The surface that this binder covered was mostly helical: a hydrophobic patch of proline, leucine, valine and phenylalanine, bordered by aspartates, lysines and a short loop. It belonged to our target, an ACB domain-containing protein from Flavobacteriaceae.

The target had this sequence: MSEQLDIAFKQAYQRASNTDMDMAPDVKLRIYGYYKQATYGGHHHFKSEEEHGLVRAFKFNAWQQVRHLTKDEAKKAYIDLVNQLDL

We began with a minibinder of 67 residues: MPDAEIERVVRETIQKHAGNSNEAFRAAAVRKVRAEIHKYEREDGPDDAQVIRKIRELVLKILNELN

In silico complex, binder last:
């Protein structure tokens, strides 16, 4: 059962959402990519969901870099990154 | 404006506002902004000062919208 993993992921998301830490832009993109993969996983919606634009291209690319991960792997990577950053 | 000058202004602006960013991000920002500037120059016929302001505007837009 991955209930404990889901709880840990939700707690990590709350910590990252509540932080006022000044993060580097590449770190913000890594957090975004893991979050999208943890949430959408193998049933991703890449067609027209990503809006065109300069910033959205960065966000889309960040998600694409981690598409090889399963949802559970992405949840673990997200939790590890949030813990590593001590958010 | 030469590509080398566009790259210089992009990198200077990122360094000023996000000096802790990694090189992969900075290189990607250079590529993206350069493409936008080439389009801007073709459509509007701007002078160099306008181009520099546009570069800085685009970089700051990237940095601010990631917050």
């Amino acid at each position: 059962m991955s209930e404990q993993l889901d709880i840990a992921f939700k707690q990590a998301y709350q910590r990252a959402s509540n932080t006022d830490m000044d993060m580097a832009p590449d770190v913000k993109l890594r957090i975004y990519g893991y979050y999208k993969q943890a949430t959408y996983g193998g049933h991703h919606h890449f067609k027209s969901e990503e809006e065109h634009g300069l910033v959205r291209a960065f966000k889309f690319n960040a998600w694409q870099q981690v598409r090889h991960l399963t949802k559970d792997e992405a949840k673990k990577a997200y939790i590890d990154l949030v813990n590593q950053l001590d958010l | 404006m030469p590509d080398a000058e566009i790259e210089r202004v992009v990198r200077e602006t990122i360094q000023k506002h996000a000096g802790n960013s990694n090189e992969a991000f900075r290189a990607a920002a250079v590529r993206k902004v350069r493409a936008e500037i080439h389009k801007y120059e073709r459509e509007d016929g701007p002078d160099d000062a306008q181009v520099i302001r546009k570069i800085r505007e685009l970089v700051l837009k990237i940095l601010n919208e990631l917050n």

Every structure and outcome here came from computer prediction, and none from a laboratory measurement. Each variant was built on and compared with the reference, meaning the best design so far, which at first was the starting sequence.

## Variant 1: I62W

With I62W, predicted affinity fell sharply. Ile62, in the binder's third helix, had rested against target Leu54 and Phe58. With tryptophan there, the binder could not be placed reliably, so we could only infer that the large ring overfilled a space suited to isoleucine.

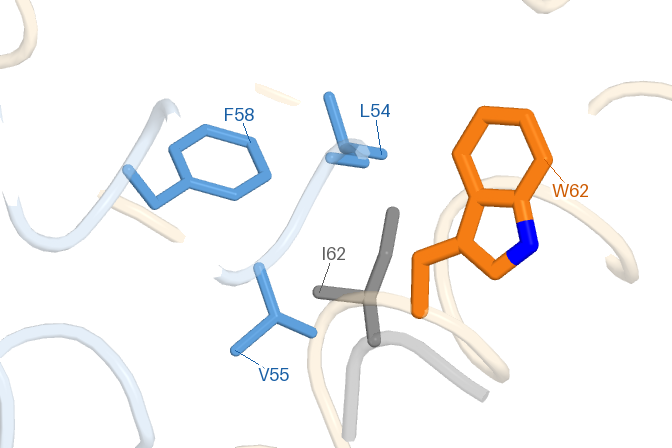
I62W beside target Leu54, Val55 and Phe58, with the old side chain gray, the new one orange and target residues blue. Only one of the repeated predictions is pictured each time, with dashes for its possible hydrogen bonds; the discussion ignores those that don't recur across predictions.

## Variant 2: N22Y and F25Y

Together, N22Y and F25Y were predicted to destabilize the complex severely. The binder's loop residue Asn22 had hydrogen-bonded to target Asp26, while Phe25, in its second helix, lay against target Pro25, Leu29 and Phe58. No dependable binding geometry emerged. Extra bulk in the loop, a hydroxyl in the hydrophobic patch, or both could have been responsible.

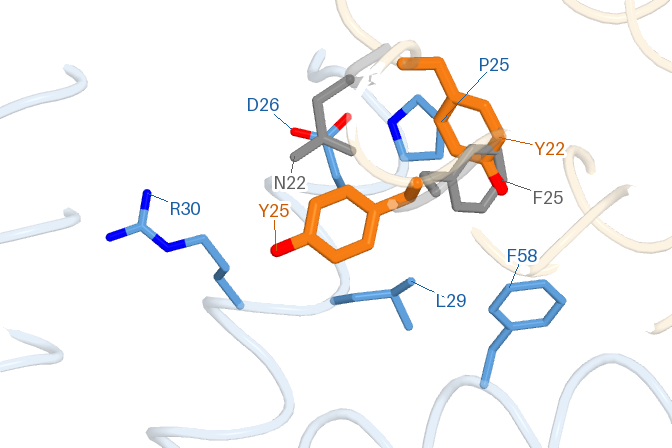
N22Y and F25Y laid onto the reference pose, with target Pro25, Asp26, Leu29, Arg30 and Phe58.

## Variant 3: K61L and L66K

Predicted affinity dropped steeply with K61L and L66K. Binder Lys61 had only grazed target Val55, whereas Leu66, in the binder's tail, met target Pro25 and Leu29. Putting a charge against those nonpolar residues seemed the likelier problem, but the new arrangement was uncertain and neither replacement was tried alone.

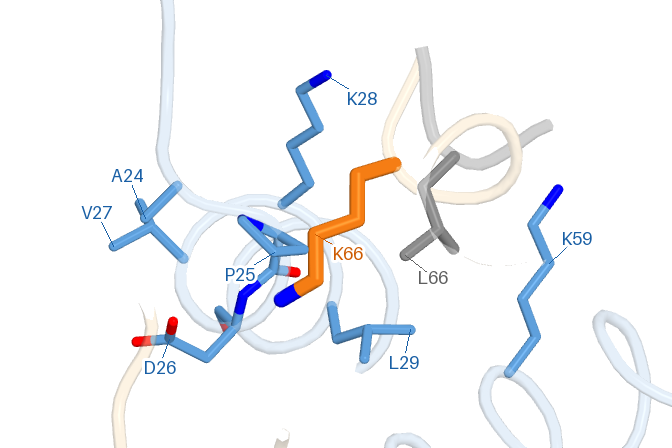
L66K superimposed on the reference pose, near target Pro25, Lys28, Leu29 and Lys59.

## Variant 4: L63F

L63F brought a large fall in predicted affinity. Leu63, in the binder's third helix, had touched target Pro25. Phenylalanine kept the position hydrophobic, yet left the binder's placement in doubt. Perhaps its broad, rigid ring could not fit among the other binder residues gathered around that proline.

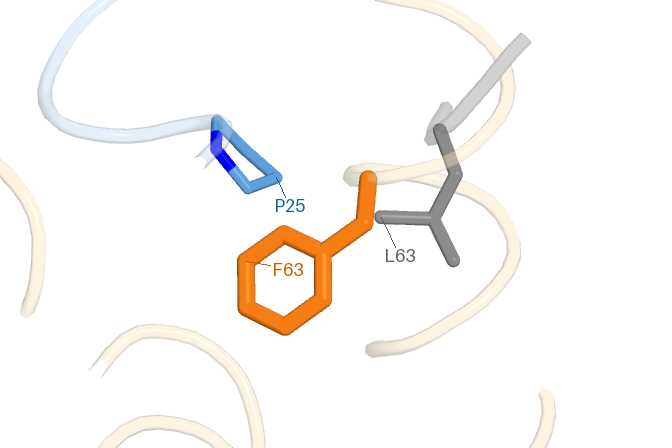
L63F next to target Pro25.

## Variant 5: N22L

N22L was predicted to destabilize the complex greatly. Binder Asn22 had made both backbone and side-chain hydrogen bonds to target Asp26. Leucine was similar in size but offered the carboxylate no polar side chain. That plausibly explained the loss, although the new contacts could not be trusted.

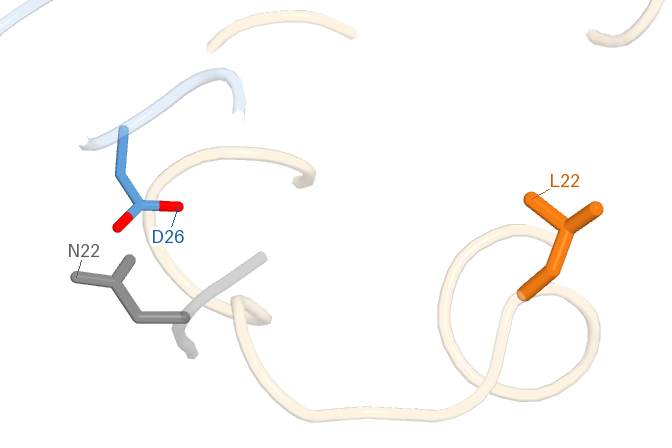
N22L overlaid on the reference pose, beside target Asp26.

## Variant 6: A29K

With A29K, predicted affinity fell a long way. Ala29, in the binder's second helix, had just brushed target Phe58. The variant had no convincing docked position, and a long, charged lysine may have crowded the aromatic ring. A light contact, it seemed, did not guarantee spare room.

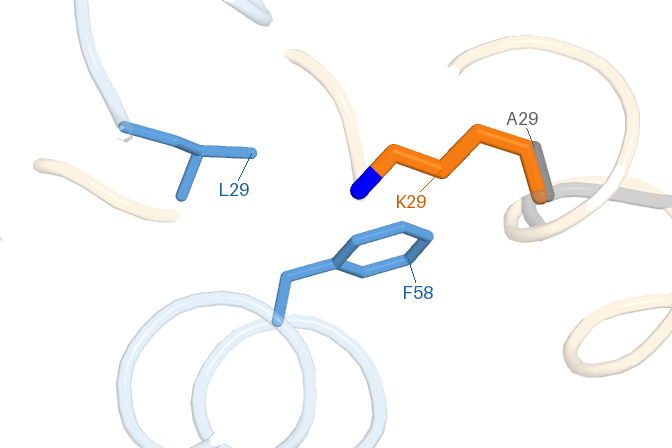
A29K laid onto the reference pose, near target Leu29 and Phe58.

## Variant 7: F25L

F25L lowered predicted affinity. The ring of binder Phe25 had bridged target Pro25, Leu29 and Phe58, spanning both helical stretches of the site. Leucine probably covered that surface less completely, though the modelled complex was too uncertain to show it.

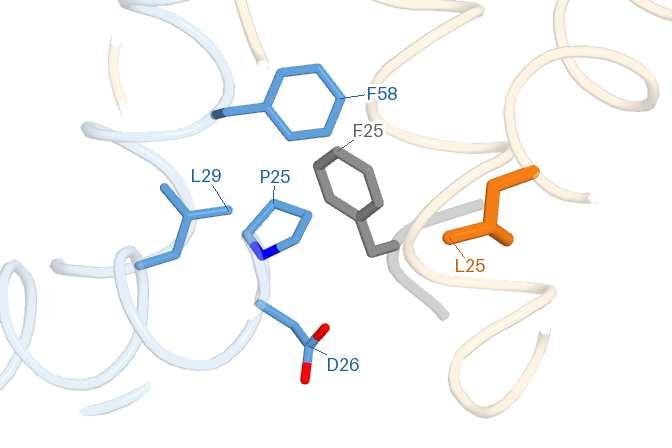
F25L superimposed on the reference pose, among target Pro25, Asp26, Leu29 and Phe58.

## Variant 8: S21A and E65W

With S21A and E65W, predicted affinity rose. Binder Ala21 kept serine's contact with target Pro25. In the binder's tail, Glu65 had leaned on target Val55, and Trp65 extended that reach to target Leu29, Tyr32 and Lys59. Binder Asn20 also gained a hydrogen bond to the backbone of target Asp22, while binder Leu66 now touched target Lys28 and formed a backbone hydrogen bond to it.

A nonpolar neighbour for the proline or broader coverage by the tail could have helped, but the two effects could not be separated. Both replacements passed into the new reference.

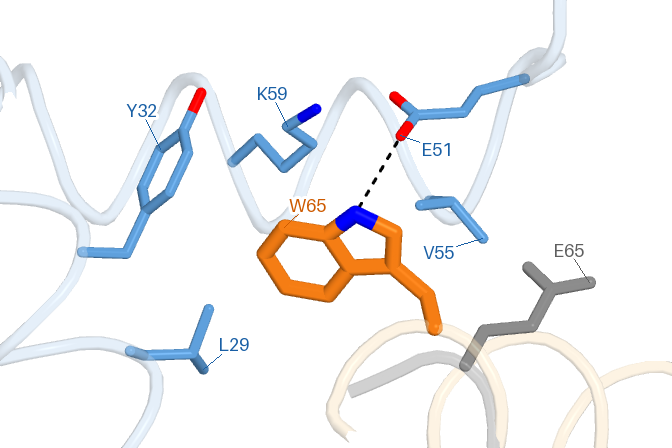
E65W with target Leu29, Tyr32, Glu51, Val55 and Lys59.

## Variant 9: N22S

N22S was predicted to destabilize the complex. Binder Ser22 preserved the hydrogen bonding to target Asp26 but no longer nestled against it, and the bond from binder Asn20 to target Asp22 disappeared. Polarity alone was apparently insufficient, and asparagine's greater reach may have mattered too.

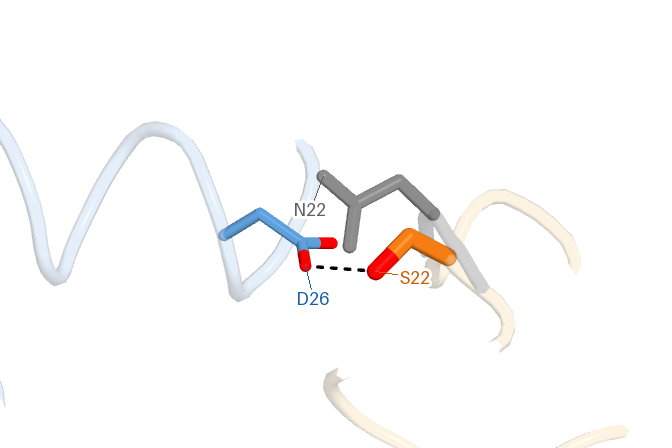
N22S beside target Asp26.

## Variant 10: N22Y

On its own, N22Y sent predicted affinity far below the reference. Binder Asn22 had fitted closely against target Asp26, whereas tyrosine yielded no credible arrangement, perhaps because its ring held the hydroxyl too far out. This suggested that N22Y could have sufficed for the loss in variant 2, leaving the effect of F25Y unknown.

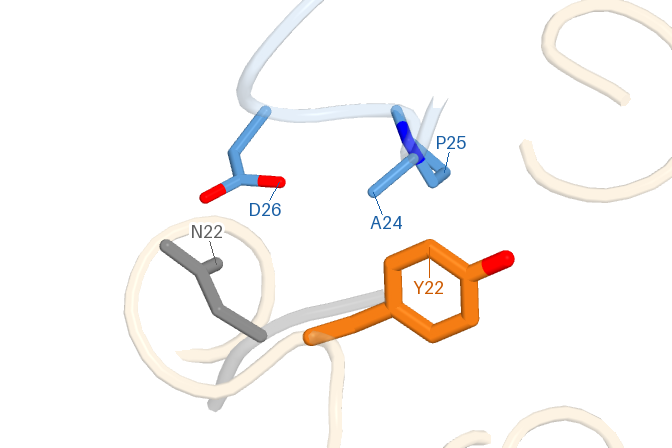
N22Y near target Ala24, Pro25 and Asp26.

## Variant 11: A29S

A29S left predicted affinity essentially unchanged, and the reference kept alanine. Binder Ser29 likewise skimmed target Phe58, consistent with a position that tolerated small side chains. The bond between binder Asn20 and target Asp22 vanished here too, suggesting that it contributed little.

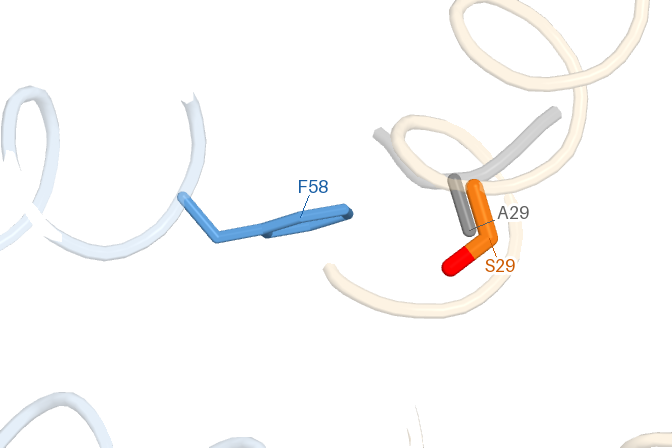
A29S next to target Phe58.

## Variant 12: K32R

K32R was predicted to stabilize the complex and was carried forward. From the binder's second helix, Arg32 lay against target Leu54, Ala57 and Phe58, just as lysine had. The contacts therefore did not explain the gain, though arginine's flat guanidinium group may have offered a broader packing surface with the same charge.

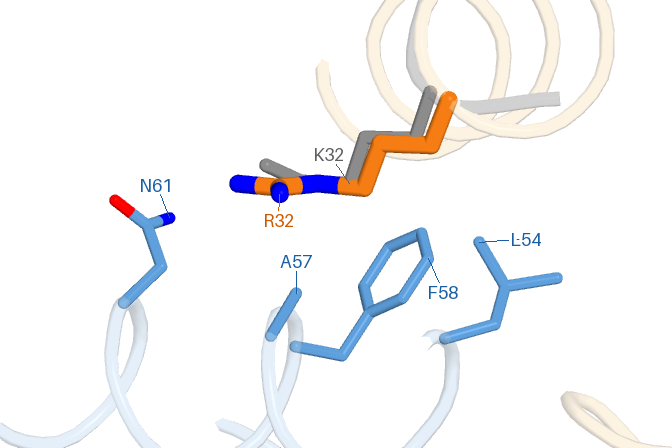
K32R with target Leu54, Ala57, Phe58 and Asn61.

## Variant 13: W65N

Predicted affinity rose with W65N, which entered the reference. Binder Asn65 gave up tryptophan's packing against target Leu29, Tyr32 and Lys59 but still touched Val55. Binder Asn65 and Asn67 both formed backbone hydrogen bonds to target Lys59, while the tail's hydrogen bonds to target Lys28 were lost. The smaller residue may have let the tail settle more favorably. Evidently, touching more target residues did not ensure a better prediction.

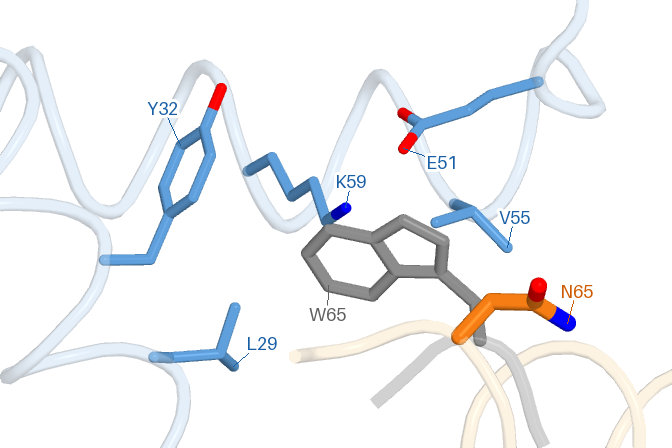
W65N among target Leu29, Tyr32, Glu51, Val55 and Lys59.

## Variant 14: A21N

A21N was predicted to destabilize the complex strongly. Binder Ala21, like serine before it, had sat against target Pro25. With asparagine, the binding geometry became unreliable. Its larger amide may have pushed the loop away, disturbing the neighbouring hydrogen bonds to target Asp26.

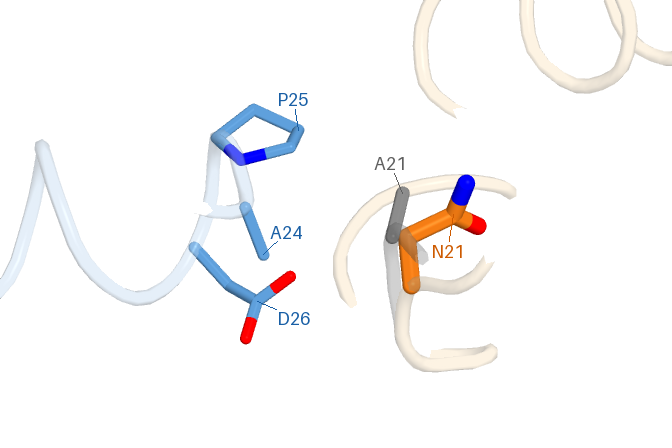
A21N overlaid on the reference pose, near target Ala24, Pro25 and Asp26.

## Variant 15: L66Y

Predicted affinity fell heavily with L66Y. Binder Leu66 had covered target Pro25, Lys28 and Leu29. Tyrosine kept the latter two but left the proline for target Val55, Phe58 and Lys59, and binder Asn67 lost its hydrogen bond to that lysine. The ring seemed to redirect the tail at a cost its new contacts could not repay.

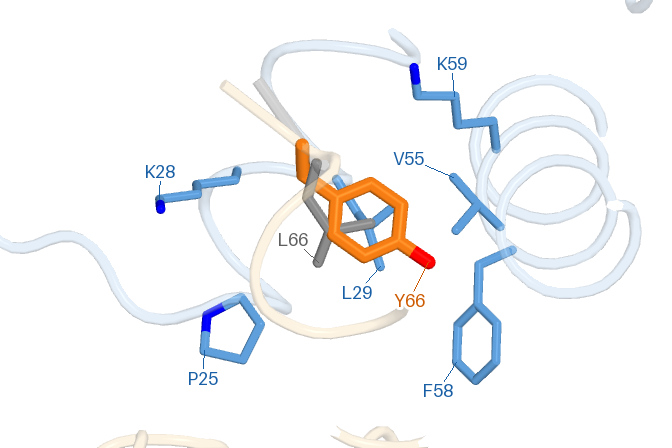
L66Y with target Pro25, Lys28, Leu29, Val55, Phe58 and Lys59.

## Variant 16: N67S

With N67S, predicted affinity held about level, so the reference retained asparagine. Either residue at the binder's C terminus made a backbone hydrogen bond to target Lys59, which probably explained why this change of side chain mattered so little.

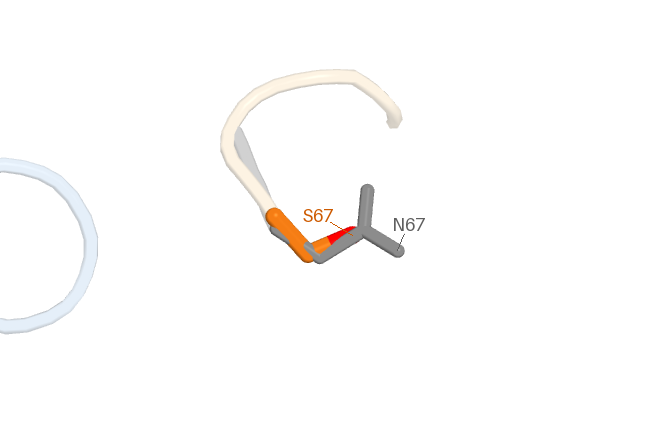
N67S, with no target residue near enough to be drawn.

## What the predictions favored

The best design overall was variant 13, which carried S21A, K32R and E65N relative to the start and had much higher predicted affinity.

Its sequence was: MPDAEIERVVRETIQKHAGNANEAFRAAAVRRVRAEIHKYEREDGPDDAQVIRKIRELVLKILNNLN

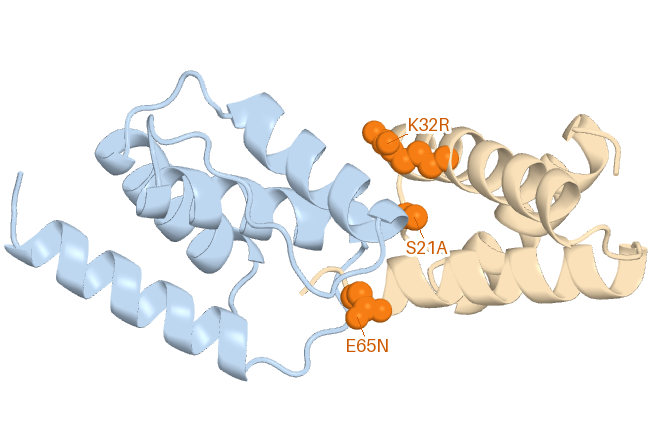
The whole final complex, with the target pale blue, the binder pale orange and side chains that differ from the start as orange spheres.

The predictions favored a closely fitted hydrophobic center. Binder Phe25 spanned target Pro25, Leu29 and Phe58, binder Ile62 met target Leu54 and Phe58, and binder Leu63 and Leu66 gathered around target Pro25. At the rim, they preferred binder Asn22 for hydrogen bonding to target Asp26, and binder Arg32 against target Leu54, Ala57 and Phe58. In the binder's tail they preferred Asn65, with backbone hydrogen bonds to target Lys59, while position 67 accepted asparagine or serine.

They also favored keeping binder positions 21 and 29 small, and they argued against the aromatic replacements tried at 62, 63 and 66, against trading Phe25 for leucine, and against a shorter, nonpolar or bulkier substitute for Asn22.